Mutating a nanobody against a Halapricum desulfuricans transcriptional regulator

The starting design is a 122-residue nanobody that sits across helices and strands of its target, a helix-turn-helix transcriptional regulator from Halapricum desulfuricans. Every structure and binding outcome here is computed rather than measured.

Target sequence: MPQSFQEVAAAEPDPDQALAIVFGLNGSERTAYAALCESDEPMSVQELADELDCALTTAYRIVDTLEAHRLVESKIIRDSTCQRSVYEAADPAVVAERMEAQVDQAYTDCRNAVETFATDPVADCGLFESGDRK

Starting nanobody: QVQLQESGGGLVQAGGSLRLSCAASGNLSGLDDMGWYRQAPGKERELVAGILNDGLPLYADSVKGRFTISRDNAKNTVYLQMNSLKPEDTAVYYCAVKLLLRDGDGRTAYYWGQGTQVTVSS

A model of the two together, with the target as the first chain:
Amino acid sequence: MPQSFQEVAAAEPDPDQALAIVFGLNGSERTAYAALCESDEPMSVQELADELDCALTTAYRIVDTLEAHRLVESKIIRDSTCQRSVYEAADPAVVAERMEAQVDQAYTDCRNAVETFATDPVADCGLFESGDRK
Amino acid sequence: QVQLQESGGGLVQAGGSLRLSCAASGNLSGLDDMGWYRQAPGKERELVAGILNDGLPLYADSVKGRFTISRDNAKNTVYLQMNSLKPEDTAVYYCAVKLLLRDGDGRTAYYWGQGTQVTVSS
């Protein structure tokens, strides 16, 4: 469920909650991101599924979501006879910059909507100024 | 660019079988996962089956044991064998391929087929 501004302001969000607020990540997705951040090496989708104790298809969908938000990067690695995809967390500083930009844009949009509210000709019940506007 | 040629859809009775195929061509540099998604009317597109670059298959719970995915890397073709079909499998099935973009900061791109209708009558 989307959070209202009042709920967000009252919650004093920490970095984990910032991911939920900015990107809409659920708990499993945030846990997966944290596991990738803490890992010394990039992880395959099978390794992530094992770490999270979840089905392979679940880990795959989580990685897709994280990729869509550019929170993880994929690489193809090769060993002697095969190649496989592995995933690592994007640089937290880069992620933080993008989150800041999204917050700034949301603030600007909300402020513009608030300013427009007083000039919107919401006719009808007499709660607004009578006669001419202003 | 990447072209996807799908075939194998159609109308089948419940309990029947169909085999979908999808051949990828064009600039396949960075080709990674291949798979099948489906979308029924009024529903979101969902992953049906995927096959990873290393050959590891994955399946949605609703199709496990009934569907089998495979790929032929020499032909860049992915197949979906669909057995024991149910009316709930009725959907448009989309071939998808995922490419790792070179110099794209680990970014990927999805390419989609035009979709093929699978209709399972009761």

Numbering runs sequentially along each chain, not by an antibody scheme. Target Tyr60, on a helix, is surrounded by the binder's Asp33 from the CDR1 loop, Leu47 from the framework, and Leu52 and Leu58 from CDR2. Binder Asp32, Asn53 and Asp54 meet the target strand running from Gln83 to Ser85. CDR3 lies against another strand, target Ser74 to Ile76, and also reaches the acidic target residues Asp64 and Glu67.

All mutations are in the nanobody. Each mutant is built on and compared with the baseline, the best design so far.

1. The mutation p.Leu100Asp replaces a CDR3 leucine that rests on target Ser74, Lys75 and Ile76. The substitution sharply reduces predicted affinity, and no reliable pose emerges. A short, charged side chain probably suits this patch poorly, since it must shed water to approach the nonpolar target Ile76.

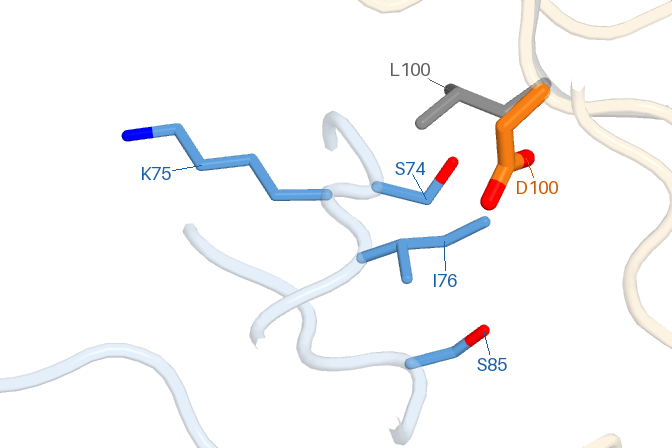
The p.Leu100Asp mutant laid onto the baseline pose by target Ser74, Lys75, Ile76 and Ser85, with the old side chain gray, the new one orange and target residues blue. Here and below, any dashes link polar atoms that lie close in one sampled model; the text goes by what most predictions agree on, which may be fewer bonds.

2. In p.Arg107Ser, CDR3 loses an arginine lying close to another positive charge, target Arg70. The model reports impaired binding. Relieving repulsion might have been expected to help, and with the mutant's placement uncertain, the contacts offer no explanation.

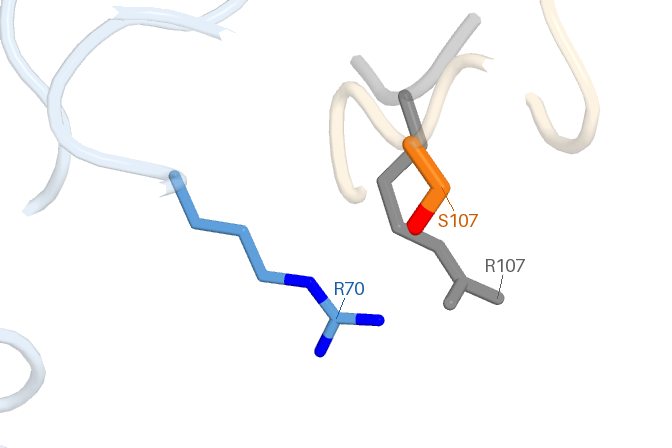
A close-up of p.Arg107Ser with target Arg70.

3. This mutant pairs p.Asp33Pro with p.Leu58Ile. Binder Asp33 leans on target Tyr60 and hydrogen bonds to it, while binder Leu58 covers target Leu56, Thr57 and Tyr60. The pair appears to impair modeled binding severely, leaving no dependable pose. Proline restricts the backbone and isoleucine branches close to it, so either could disturb the fit around target Tyr60.

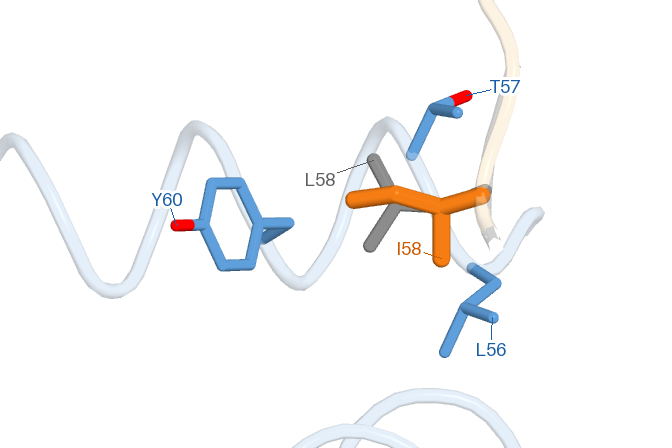
The p.Leu58Ile mutation overlaid on the baseline pose, with target Leu56, Thr57 and Tyr60.

4. Next, p.Asp105Tyr puts an aromatic ring in place of a CDR3 aspartate that only grazes target Glu73. Once it is in the sequence, affinity is predicted to be much lower. The nanobody cannot be placed with confidence. So faint a contact does not explain the loss, though the aspartate may help shape the loop.

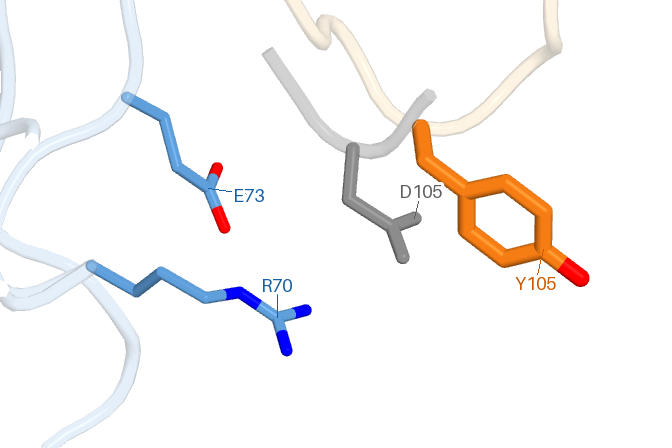
The p.Asp105Tyr mutation laid onto the baseline pose, with target Arg70 and Glu73.

5. With p.Thr108Lys, a long, positive side chain replaces a CDR3 threonine that just brushes target Glu67 and Ser74. The mutant behaves as an improved binder in the model. Lys108 lies against target Glu67, forms a salt bridge with it and hydrogen bonds to target Tyr87. Binder Lys98 gives up its own bridge to that glutamate and gains a hydrogen bond to target Tyr60, while binder Tyr110 gains one to target Glu67. Lysine's reach and charge likely suit this acidic stretch of helix. This mutant becomes the baseline.

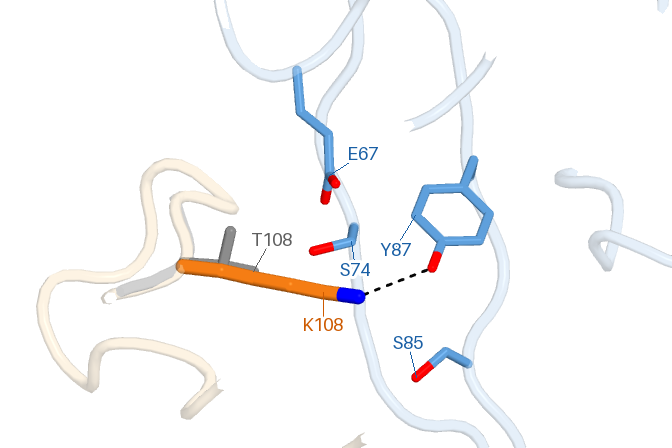
A close-up of p.Thr108Lys with target Glu67, Ser74, Ser85 and Tyr87.

6. Here p.Asp33Val comes with p.Tyr110His. Binder Asp33 hydrogen bonds to target Tyr60, and binder Tyr110 to target Glu67. Together the substitutions greatly reduce predicted affinity, and the complex has no trustworthy arrangement. Valine's side chain cannot hydrogen bond, and histidine may fall short of tyrosine's reach, but their effects cannot be separated.

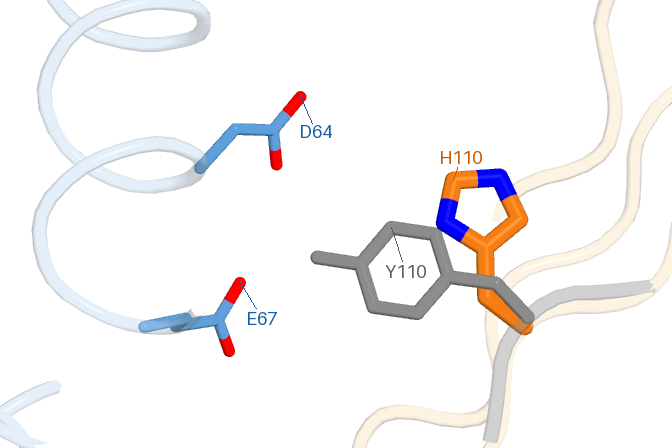
The p.Tyr110His mutation overlaid on the baseline pose, with target Asp64 and Glu67.

7. The next pair is p.Leu52Phe and p.Gly106Asp. Binder Leu52 presses against target Tyr60, and binder Gly106 makes a backbone-to-backbone hydrogen bond with target Ser74. The model predicts badly impaired binding and finds no convincing pose. The ring could crowd the target tyrosine, or the loop could need glycine's flexibility to meet the strand.

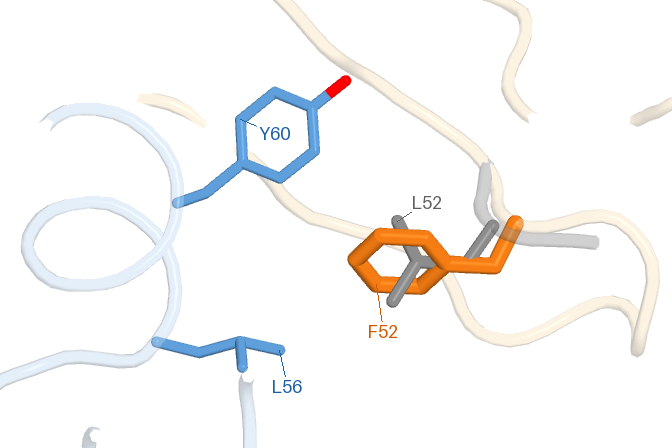
The p.Leu52Phe mutation laid onto the baseline pose, with target Leu56 and Tyr60.

8. Now p.Leu52Phe is tried alone, changing the leucine beside target Tyr60 while keeping binder Gly106. It appears to impair predicted binding heavily, again without a settled pose. Phenylalanine is therefore enough to cause a large loss, probably because the space is too tight for a rigid ring. The effect of p.Gly106Asp remains unknown.

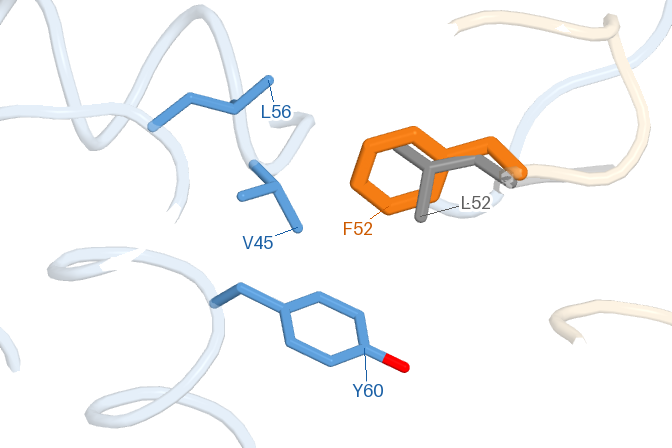
The p.Leu52Phe mutation overlaid on the baseline pose, with target Val45, Leu56 and Tyr60.

9. Neighbors in CDR3 change together in p.Asp105Arg and p.Gly106Gln. The aspartate skims target Glu73, and the glycine's backbone bonds to target Ser74. With both mutations in place, affinity is expected to be far lower. No reliable pose is available to inspect, but every mutant at these positions has fared poorly, suggesting that the loop's shape is easily upset.

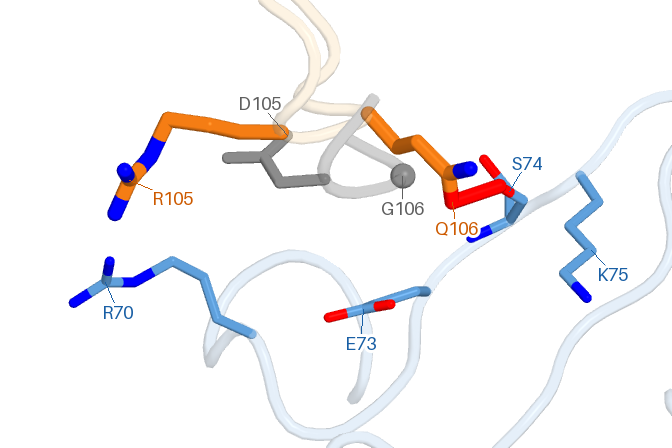
A close-up of p.Asp105Arg and p.Gly106Gln with target Arg70, Glu73, Ser74 and Lys75.

10. The mutation p.Tyr59His alters a CDR2 tyrosine in marginal contact with target Thr57. In the model, the mutant binds about as well as the baseline. Histidine touches the same threonine just as lightly, so this side chain probably contributes little. The change is not carried forward.

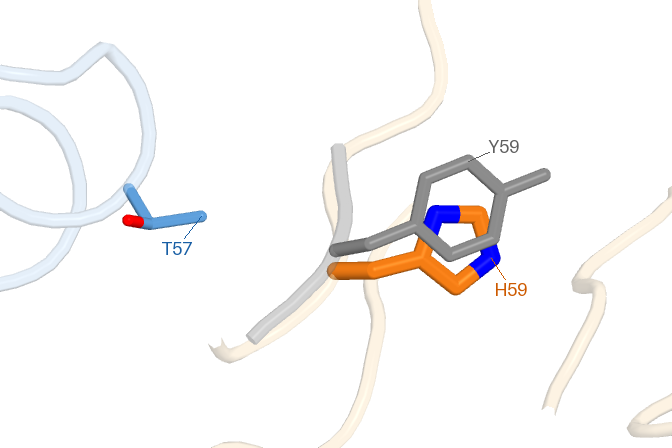
A close-up of p.Tyr59His with target Thr57.

11. In p.Leu100Ala, the leucine now lying on target Lys75 and Ile76 is trimmed to a methyl group. The substitution reduces predicted affinity. Ala100 scarcely reaches target Ile76, which suggests that this position needs enough bulk to cover the strand, and that being nonpolar is not sufficient.

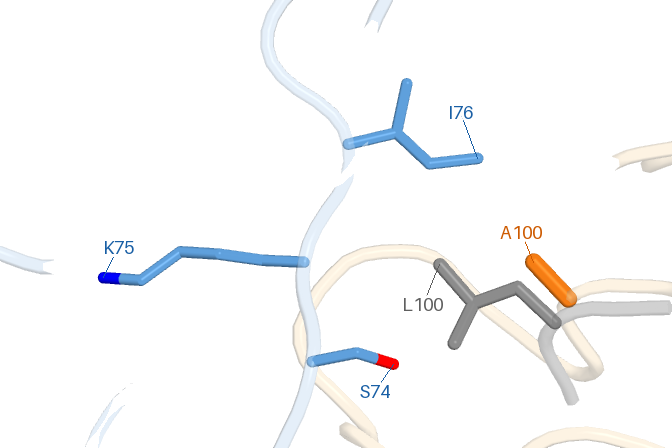
A close-up of p.Leu100Ala with target Ser74, Lys75 and Ile76.

12. This mutant combines p.Leu52Lys and p.Leu58Phe. Both leucines contact target Tyr60, and binder Leu58 also meets target Leu56 and Thr57. The computed result is much weaker binding, with no well-defined pose. Burying a charge in this nonpolar cluster could be costly, as could squeezing in a ring.

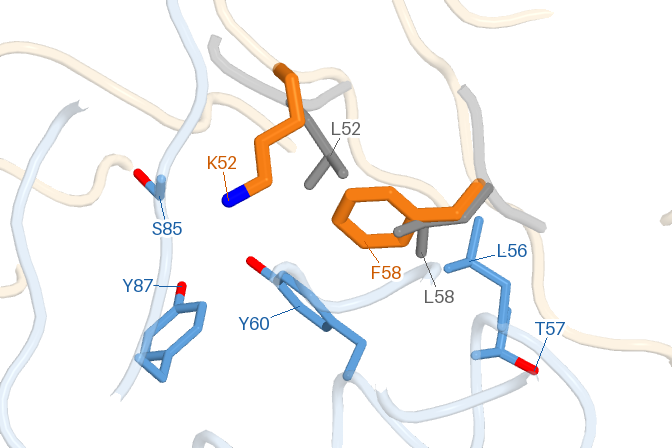
The p.Leu52Lys and p.Leu58Phe mutations laid onto the baseline pose, with target Leu56, Thr57, Tyr60, Ser85 and Tyr87.

13. On its own, p.Leu58Pro replaces the leucine spanning target Leu56, Thr57 and Tyr60. It appears to impair modeled binding severely, and the nanobody's position becomes uncertain. Proline has less reach and no backbone amide hydrogen, so it may both uncover the target helix and distort the end of CDR2.

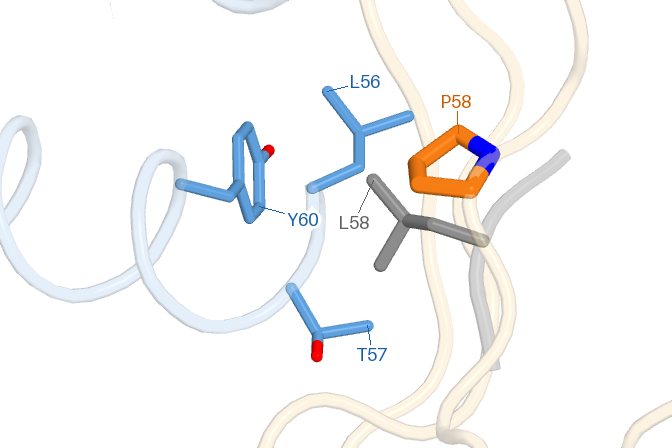
A close-up of p.Leu58Pro with target Leu56, Thr57 and Tyr60.

14. With p.Asp33Phe, a nonpolar ring replaces the aspartate that touches and hydrogen bonds to target Tyr60. Once it is in the sequence, predicted affinity is higher. Phe33 packs against the tyrosine without the hydrogen bond. Binder Asn53 gains contact with target Arg84 and a hydrogen bond to the backbone of target Ser85, and the backbone of binder Tyr59 bonds to target Thr57. Binder Leu58 loses its contact with target Thr57, and binder Tyr110 its bond to target Glu67. A ring likely suits these leucine-rich surroundings better than a charge does. Proline and valine offered no aromatic surface, though neither was tried alone. Phe33 joins Lys108 in the baseline.

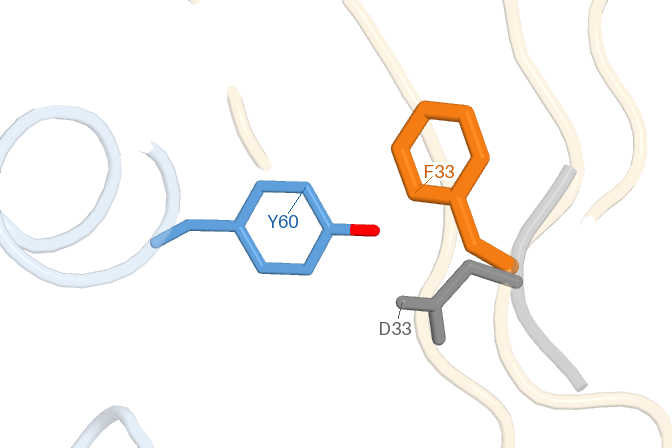
A close-up of p.Asp33Phe with target Tyr60.

15. Next come p.Leu58Ile and p.Leu100Glu. Binder Leu58 now sits on target Leu56 and Tyr60, and binder Leu100 on target Ser74, Lys75 and Ile76. The mutant behaves as a badly compromised binder in the model. Ile58 keeps the helix contacts and adds target Thr57, but Glu100 finds no lasting partner. Despite some new contacts elsewhere, binder Asp32 and Asn53 lose hydrogen bonds to target Ser85, and that aspartate ends up near the like charge of target Glu67. The new glutamate is the likelier cause, echoing p.Leu100Asp, but it is not isolated here.

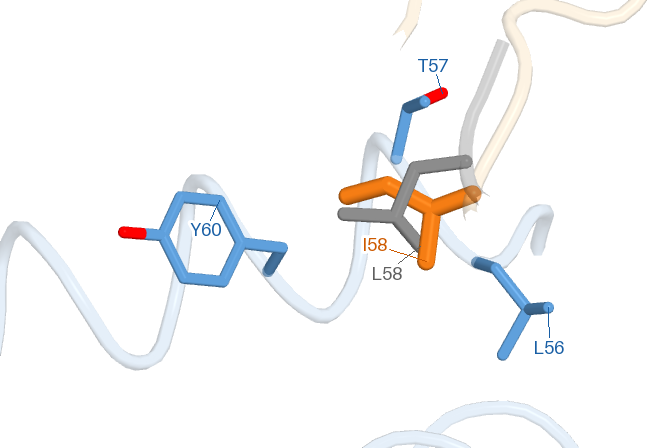
A close-up of p.Leu58Ile with target Leu56, Thr57 and Tyr60.

16. The mutation p.Asn53Ser shortens a CDR2 residue that rests on target Arg84 and hydrogen bonds to both the backbone and side chain of target Ser85. The substitution lowers predicted affinity. Ser53 keeps only the bond to the backbone, so asparagine's longer amide seems better able to span this strand.

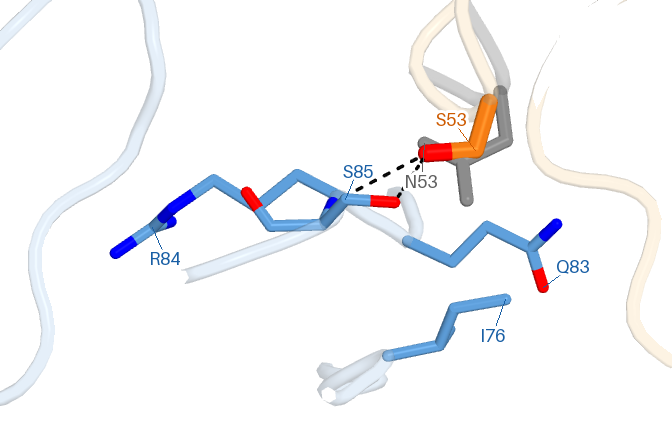
A close-up of p.Asn53Ser with target Ile76, Gln83, Arg84 and Ser85.

17. Here p.Gly30Glu accompanies p.Leu100Tyr. The CDR1 glycine hardly meets target Ile76, while the leucine covers target Ser74, Lys75 and Ile76. The model reports improved binding. Glu30 forms a salt bridge with target Arg78, which also bonds to the backbone of binder Ser29. Tyr100 preserves the leucine's packing and adds hydrogen bonds to target Ser74 and Ser85. Binder Lys108 gains a bond to target Ser74 as binder Gly106 loses one. Both mutations plausibly help by adding well-matched polar contacts, so neither takes sole credit. Both enter the baseline.

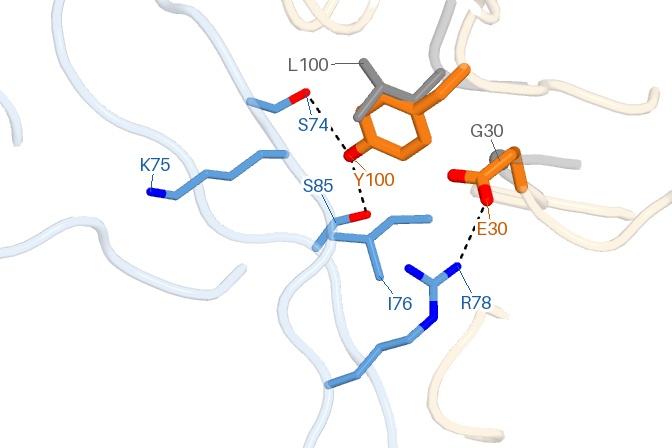
A close-up of p.Gly30Glu and p.Leu100Tyr with target Ser74, Lys75, Ile76, Arg78 and Ser85.

18. In p.Tyr100Trp, a larger ring system replaces the tyrosine that covers target Ser74 to Ile76 and bonds to target Ser74 and Ser85. It appears to impair predicted binding. Trp100 retains the packing but loses the hydrogen bonds. Binder Glu30 gains contact with target Ile76, but binder Ser29 loses its bond to target Arg78 and binder Leu58 its contact with target Thr57. Tyrosine's hydroxyl probably supplies something that extra bulk cannot.

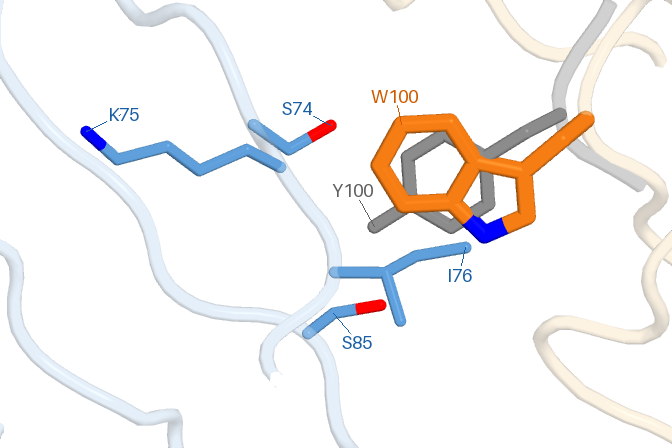
A close-up of p.Tyr100Trp with target Ser74, Lys75, Ile76 and Ser85.

The best design overall is mutant 17, carrying p.Gly30Glu, p.Asp33Phe, p.Leu100Tyr and p.Thr108Lys. It is predicted to bind far better than the starting design, with moderate confidence in the modeled interface.

Final nanobody: QVQLQESGGGLVQAGGSLRLSCAASGNLSELDFMGWYRQAPGKERELVAGILNDGLPLYADSVKGRFTISRDNAKNTVYLQMNSLKPEDTAVYYCAVKLYLRDGDGRKAYYWGQGTQVTVSS

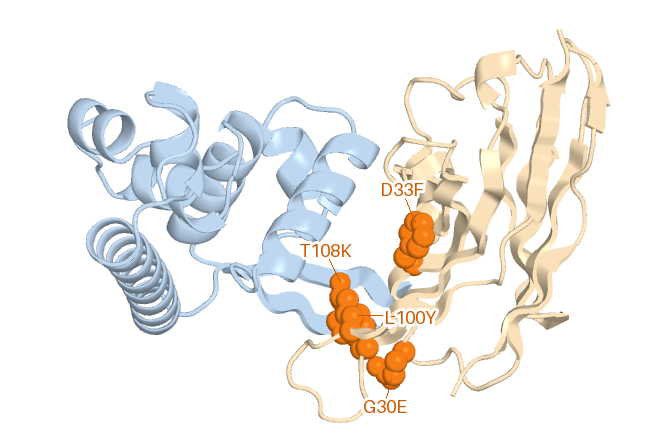
The whole final complex, with the target pale blue, the binder pale orange and side chains that differ from the start as orange spheres.

The predictions favor a snug, nonpolar surround for target Tyr60, made of phenylalanine at binder position 33 and leucines at 47, 52 and 58, although 47 was never varied. On the target's strands, they favor a side chain at binder position 100 that both covers the surface and hydrogen bonds, as tyrosine does, along with asparagine at 53. Charges do well where they meet an opposite partner: lysine at 108 facing target Glu67, and probably glutamate at 30 facing target Arg78.

The same predictions argue against an acidic or very small residue at binder position 100, or trading its tyrosine for tryptophan. They also disfavor phenylalanine at 52, serine at 53 and proline at 58. Binder Asp105, Gly106 and Arg107 are best left alone, since every mutant involving them lowers predicted affinity, even where the original contact looks faint or unfavorable.